# Side-chain changes in a minibinder against a Lactobacillus DUF2922 protein

The target is a DUF2922 domain-containing protein from Lactobacillus.

Target sequence: MAETTKALKLTFTNSEGKKSSLTLSKVAKDLTPEIIGQAMEKISQANVFNKEGKDLYISPQGAVYIERTVTDAYTNPEAKDDKQD

Starting binder: SKKIRALKRLMFNYFEIMGFLGIIFGNDEIVKVVEIFKNELEKLNSKKAYKRLLKKFKKILENMPLEEEYLEIAEPLIEKAEKKLEKIEKEEQ

Backbone model:
């Protein structure tokens, strides 16, 4: 049985001019670009996220969805779930 | 008083971020909790009330099953608000 998860990766420019990403491992369905963009702008405006002397989320660059599918390749028949019909 | 009003605005903005994150995660419970705290914040006008509000919200975060990524954003926001409140308290005393 295949299992698919969908994460949202938010990418910002940090105070060194490089990329810093925040990956949200579970996301709602039907998010709009407007909601995502507003959240990213607010995170940057707060500017409270510092690590090792770097401000991580200075300005939004973009966001992408990352889908991951896990497909069973083998299941030991003797290890089956006891909740069978 | 200017500093207190600025702190109130900052706290409101921080709750808005946490609300947007709740929407993104599809976590209706935290979205509702954040809306309640935003409404309570609007009625409050003192450093002591803001301190109690933040303490109450932190307690909820500790006891609610929230995504690790949510807490990675929410906790620094709360800490920053607390530090600004402490700074205002020192400057006025």
């Amino acid at each position: 049985m295949a299992e698919t998860t969908k994460a949202l990766k938010l990418t910002f420019t940090n105070s060194e001019g490089k990329k810093s990403s925040l990956t949200l491992s579970k996301v709602a369905k039907d998010l709009t670009p407007e909601i995502i963009g507003q959240a990213m702008e607010k995170i940057s405006q707060a500017n409270v996220f510092n690590k090792e002397g770097k401000d991580l989320y200075i300005s939004p660059q973009g966001a992408v969805y990352i889908e991951r599918t896990v497909t069973d390749a083998y299941t030991n028949p003797e290890a089956k779930d006891d909740k069978q019909d | 008083s200017k500093k207190i009003r600025a702190l109130k605005r900052l706290m409101f903005n921080y709750f808005e971020i946490m609300g947007f994150l709740g929407i993104i995660f599809g976590n209706d419970e935290i979205v509702k909790v954040v809306e309640i705290f935003k409404n309570e914040l609007e009625k409050l006008n003192s450093k002591k009330a803001y301190k109690r509000l933040l303490k109450k919200f932190k307690k909820i975060l500790e006891n609610m099953p929230l995504e690790e990524e949510y807490l990675e954003i929410a906790e620094p926001l709360i800490e920053k608000a607390e530090k600004k409140l402490e700074k205002i308290e020192k400057e006025e005393q």

All structures and effects on binding described here are computed predictions, plausible but unmeasured.

## 1. I24→V and E69→A

Binder I24, in helix 1, touches target V27 and L31 and shares a backbone hydrogen bond with A28. Binder E69, in helix 4, lies against target L24 and hydrogen-bonds to S25. Compared with the starting parent, the mutant ranks about equally for predicted binding and is not kept. Valine retains the backbone bond and the L31 contact, while binder E67 gains hydrogen bonds to target S25 and K26, perhaps compensating for the shortened side chains.

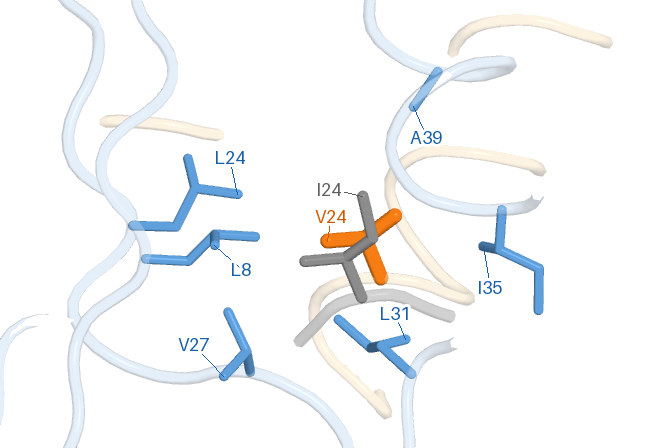
I24→V near target V27 and L31, with the old side chain gray, the new one orange and target residues blue. Only one of the repeated predictions is pictured each time, with dashes for its possible hydrogen bonds; only those that persist from model to model count as bonds in the text.

## 2. E69→S

Serine replaces the binder glutamate that contacts target L24 and S25. Binding is estimated to be essentially unchanged, and the parent stays. Serine still touches L24 but makes no hydrogen bond to S25, suggesting that this bond contributes little.

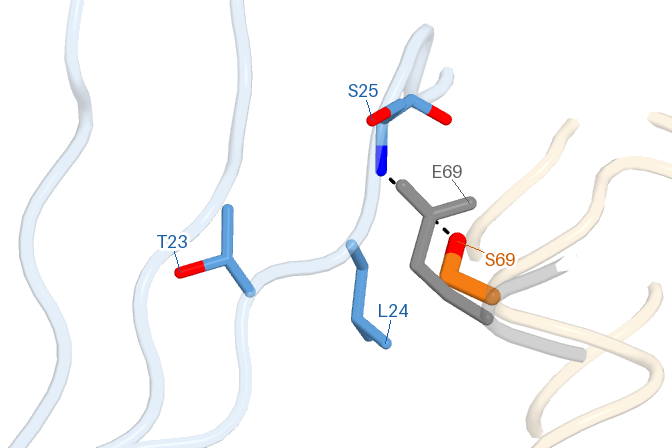
E69→S beside target T23, L24 and S25.

## 3. G26→S and I73→M

Binder G26, in a loop, grazes target A28, while I73, in helix 4, rests on target L22 and F49. Under these changes, predicted affinity moves downward. Serine sits more firmly against A28 and methionine additionally reaches target I43, although binder F25 loses target K26. The contacts do not readily explain the decline, and either change could be responsible.

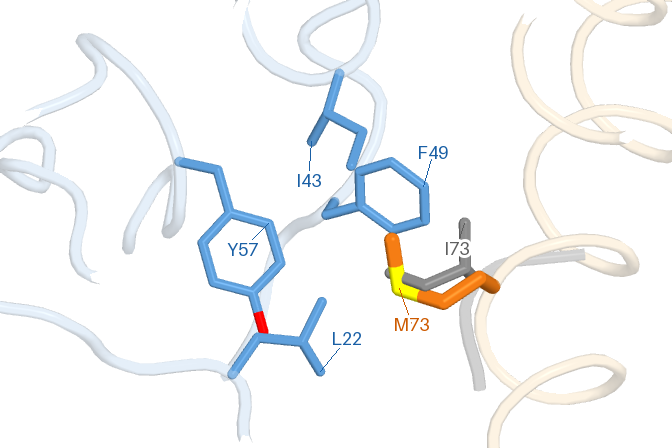
I73→M among target L22, I43 and F49.

## 4. I73→F and L77→A

Binder I73 contacts target L22 and F49, and L77, one turn along, contacts target V48 and F49. The mutant's modelled grip is far looser than the parent's. Phenylalanine trades L22 for V48, alanine makes no lasting contact, and binder P76 and K80 also lose the V48–F49 loop. Together, the changes probably spoil the fit of helix 4 against this hydrophobic patch.

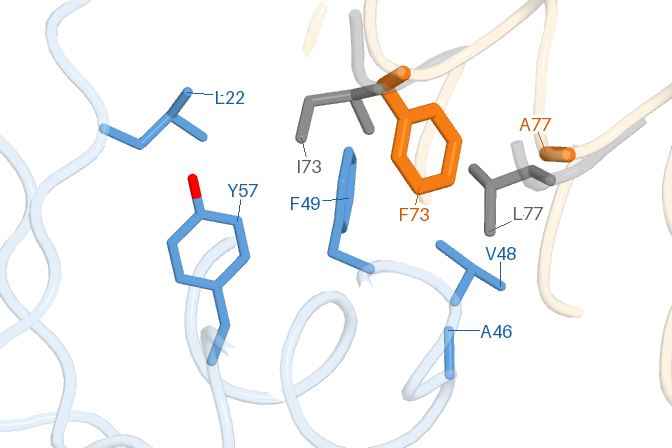
I73→F and L77→A near target L22, V48 and F49.

## 5. N13→L

Binder N13, in helix 1, only brushes target K42. N13→L is predicted to be a large improvement, and the mutant becomes the parent. Leucine lies across K42, Q45 and A46 of the target helix, and binder Y14 gains target V48. A nonpolar side chain plausibly suits this surface because alanine and the carbon stems of lysine and glutamine offer hydrophobic packing.

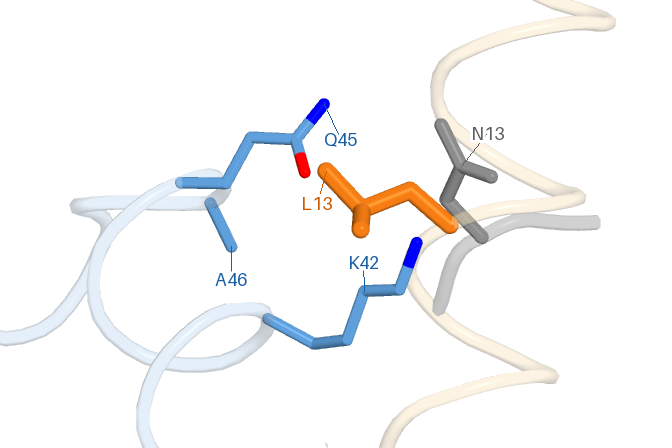
N13→L beside target K42, Q45 and A46.

## 6. I24→E and I73→M

Binder I24 contacts the target loop at V27, A28 and L31, and binder I73 meets target L22 and F49. Against the parent, this mutant ranks far lower for predicted binding. It cannot be placed reliably on the target, so its contacts are unknown. Burying glutamate among nonpolar residues is a likely cost, although I73→M also appears in the weaker mutant 3 and may contribute.

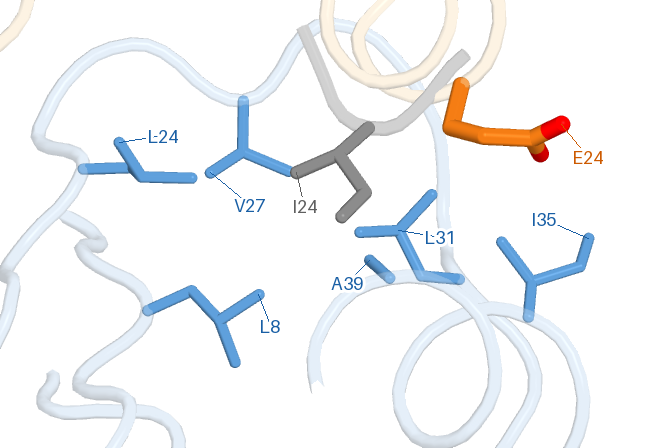
I24→E near target V27, L31 and I35.

## 7. L13→D and I24→F

Binder L13 covers target K42, Q45 and A46, while the I24 side chain meets target V27 and L31. The pair of changes is estimated to diminish binding. Aspartate forms a salt bridge with K42 but gives up Q45 and A46. Phenylalanine loses V27 and reaches target L24, I36 and A39. Lost packing at position 13 may outweigh these gains, but the two effects cannot be separated.

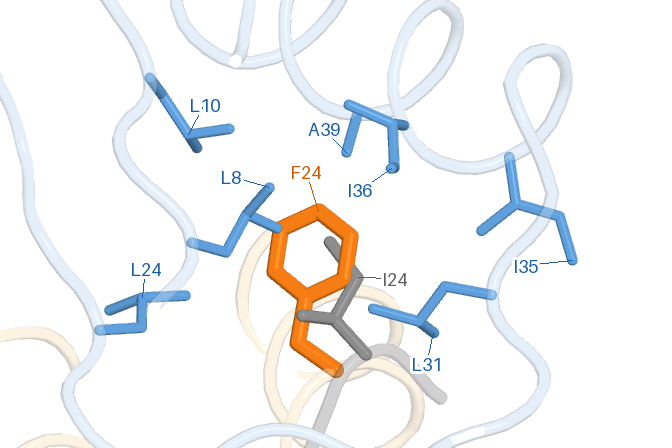
I24→F among target L24, L31, I36 and A39.

## 8. L21→F and I24→R

Binder L21, in helix 1, lightly touches target L24, and binder I24 sits against target V27 and L31. With both changes, computed affinity falls steeply. No dependable bound arrangement emerges. As with glutamate, a charge at binder position 24 is probably ill suited to its nonpolar surroundings, though the added ring at 21 could also crowd the interface.

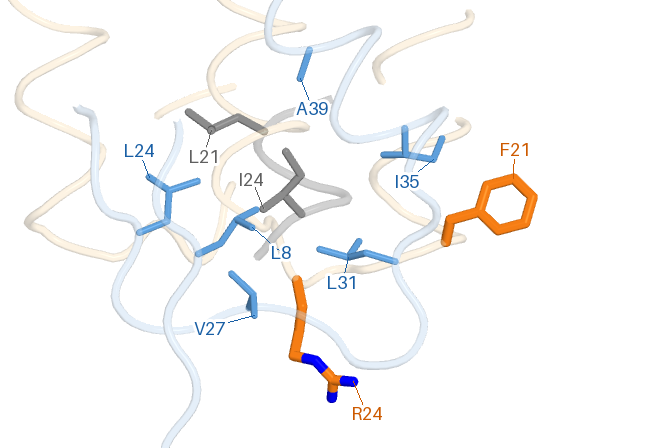
I24→R and L21→F, superimposed on the parent's pose, near target L24, V27 and L31.

## 9. K32→R

Binder K32, in helix 2, has no persistent contact with the target. The predicted grip is about as tight as before, and the parent is retained. Arginine makes no lasting contact either, so exchanging one positive residue for another here presumably matters little.

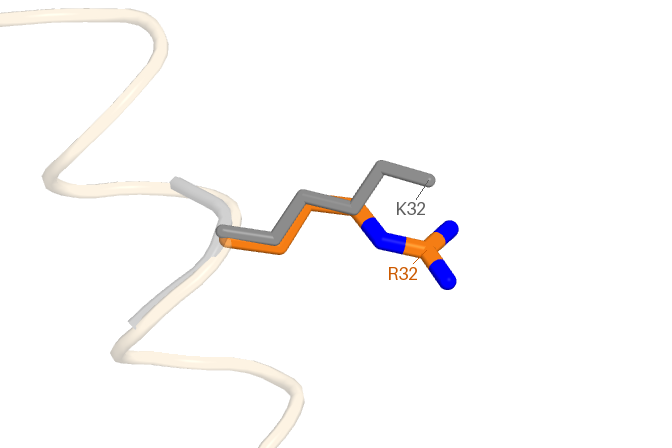
K32→R, with no target residue near enough to draw.

## 10. L13→M

Methionine replaces the binder leucine that spans target K42, Q45 and A46. The change is predicted to be a setback. Methionine keeps Q45 and A46 but loses K42. Hydrophobicity alone therefore seems insufficient, and leucine's branched shape may fit this surface better.

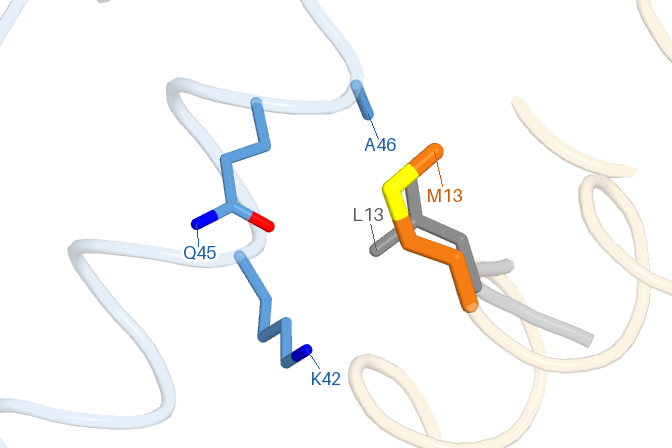
L13→M beside target K42, Q45 and A46.

## 11. F25→W and K80→L

Binder F25, in helix 1, touches target L24 and K26, and K80, in helix 4, touches target V48. Benchmarked against the parent, the mutant ranks lower for predicted binding. Both new residues keep those partners, but binder I24, E69 and P76 lose packing against target V27, L24 and F49, respectively. One or both changes may shift the binder at the expense of neighbouring contacts.

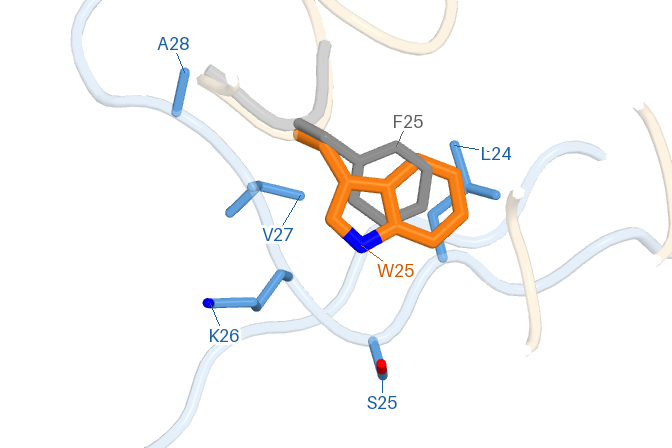
F25→W near target L24, S25 and K26.

## 12. F20→H and L77→R

Binder F20, in helix 1, covers target I35, Q38, A39 and K42, while binder L77 meets target V48 and F49. These changes are estimated to weaken binding greatly. Histidine loses I35, arginine finds no stable partner, and binder P76 parts from F49. Added polarity in two hydrophobic contact areas is the likely cause, with each change's share unknown.

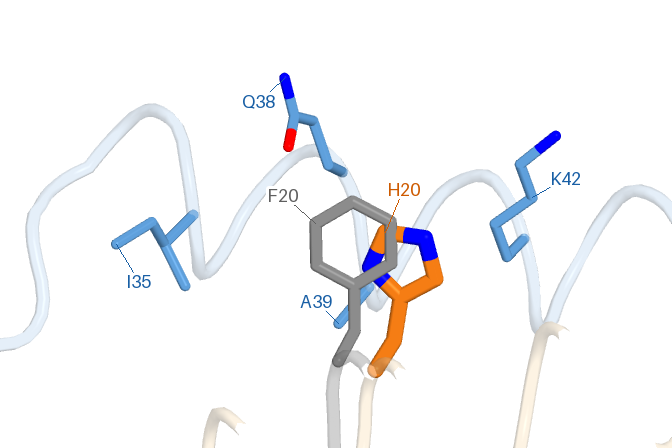
F20→H against target I35, Q38, A39 and K42.

## 13. L13→S

Binder L13, which rests on target K42, Q45 and A46, becomes serine. Under this change, predicted affinity moves sharply downward. Serine holds none of those contacts, and binder Y14 loses target V48. This reverses the gains of mutant 5, probably because serine is too short and polar to cover the patch.

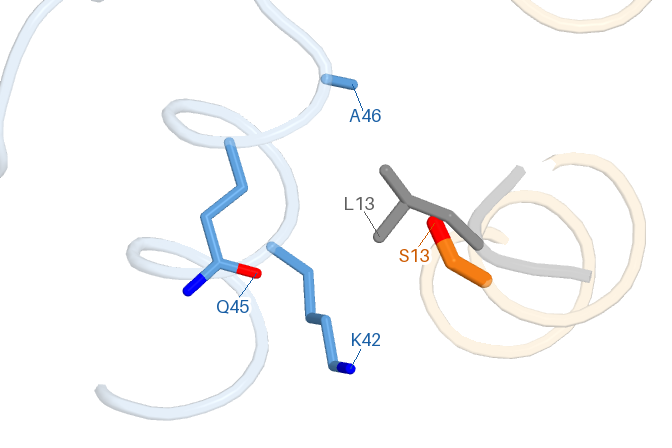
L13→S beside target K42, Q45 and A46.

## 14. Y14→M and E16→R

In binder helix 1, Y14 touches target A46 and V48, and E16 forms a salt bridge with target K42. The mutant's modelled grip is looser than before. Methionine makes no consistent contact, and arginine places a positive charge near K42. Lost aromatic packing and charge repulsion could both contribute.

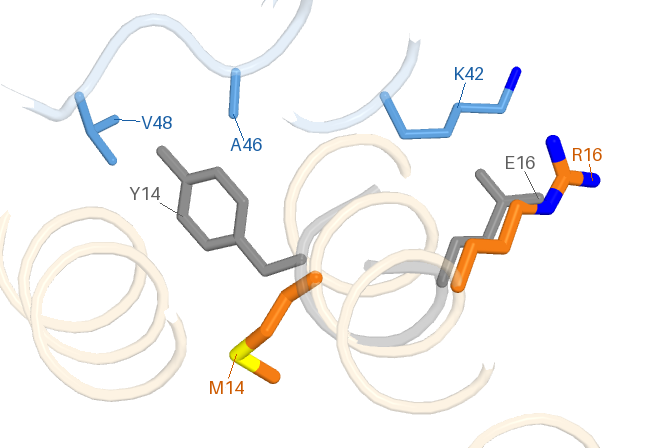
E16→R and Y14→M near target K42, A46 and V48.

## 15. E69→A

In the current parent, binder E69 lies against target L24 and S25, with hydrogen bonds to the side chain and backbone of S25. E69→A is likely a wash for predicted binding and is not kept. Alanine only skims target T23 and L24, again suggesting that these hydrogen bonds are dispensable.

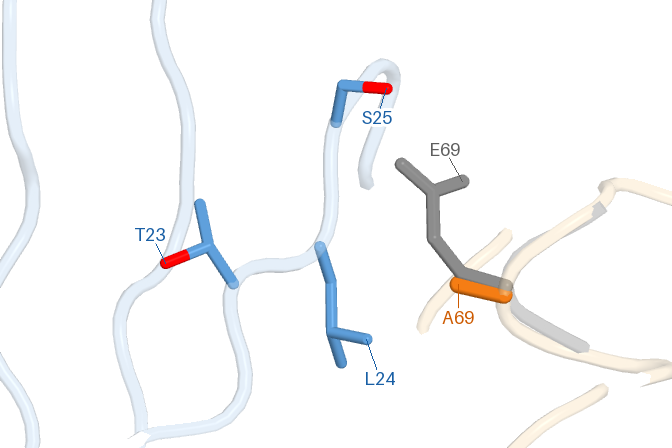
E69→A beside target T23, L24 and S25.

## 16. F20→L and E69→D

Binder F20 lies over target I35, Q38, A39 and K42, and binder E69 contacts target L24 and S25. Against the parent, this mutant ranks higher for predicted binding, and both changes are kept. Leucine retains the ring's partners, while aspartate keeps L24 and the hydrogen bonds to S25. No new contact explains the gain. The tolerance of position 69 hints at a better fit for leucine, but neither change is tested alone.

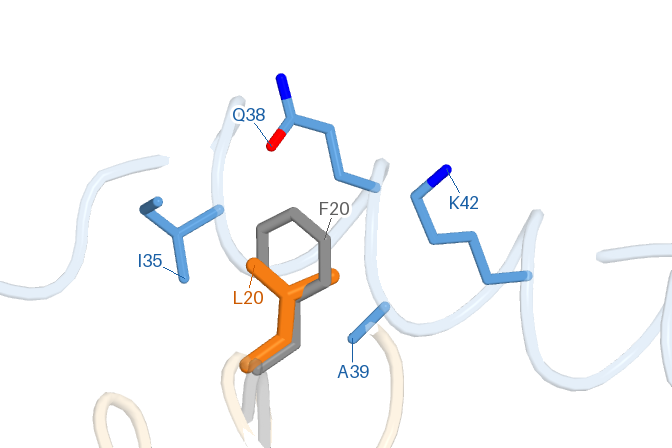
F20→L against target I35, Q38, A39 and K42.

## The resulting design and what the target favors

The best design carries N13→L, F20→L and E69→D. It ranks far above the start for predicted binding, and its interface is modelled with confidence.

Final binder: SKKIRALKRLMFLYFEIMGLLGIIFGNDEIVKVVEIFKNELEKLNSKKAYKRLLKKFKKILENMPLEEDYLEIAEPLIEKAEKKLEKIEKEEQ

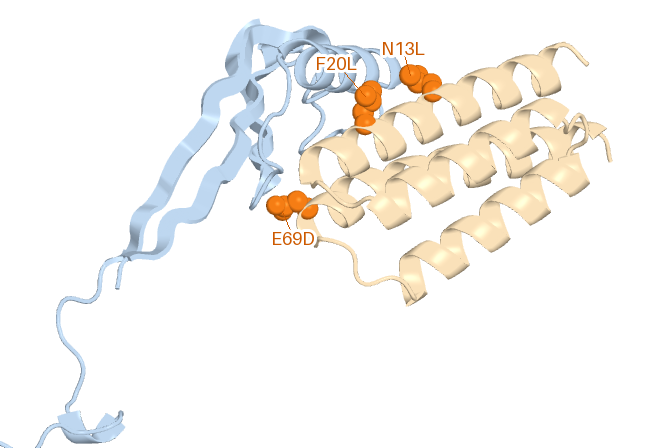
The final complex, with the target pale blue, the binder pale orange and side chains that differ from the start as orange spheres.

The predictions favor a largely hydrophobic face built from binder helices 1 and 4. The clearest preference is for leucine at binder position 13, across target K42, Q45 and A46, where asparagine, methionine and serine each fare worse. Binder Y14, I17, L20 and I23 extend the packing along that target helix, and acidic E16 pairs with target K42. Nonpolar binder I24 and F25 cover target V27, L31 and L24. From helix 4, aliphatic I73 and L77, supported by P76 and K80, cover target L22, V48 and F49. Binder position 69 accepts small or acidic residues, and position 32 accepts arginine.

The remaining cautions rest on paired changes and are less certain. The predictions disfavor charge at binder position 24 most strikingly, along with alanine or arginine at 77, histidine at 20, arginine at 16 and loss of the ring at 14. They also discourage methionine or phenylalanine at 73 and tryptophan at 25, suggesting that this target rewards a close nonpolar fit more than added reach or bulk.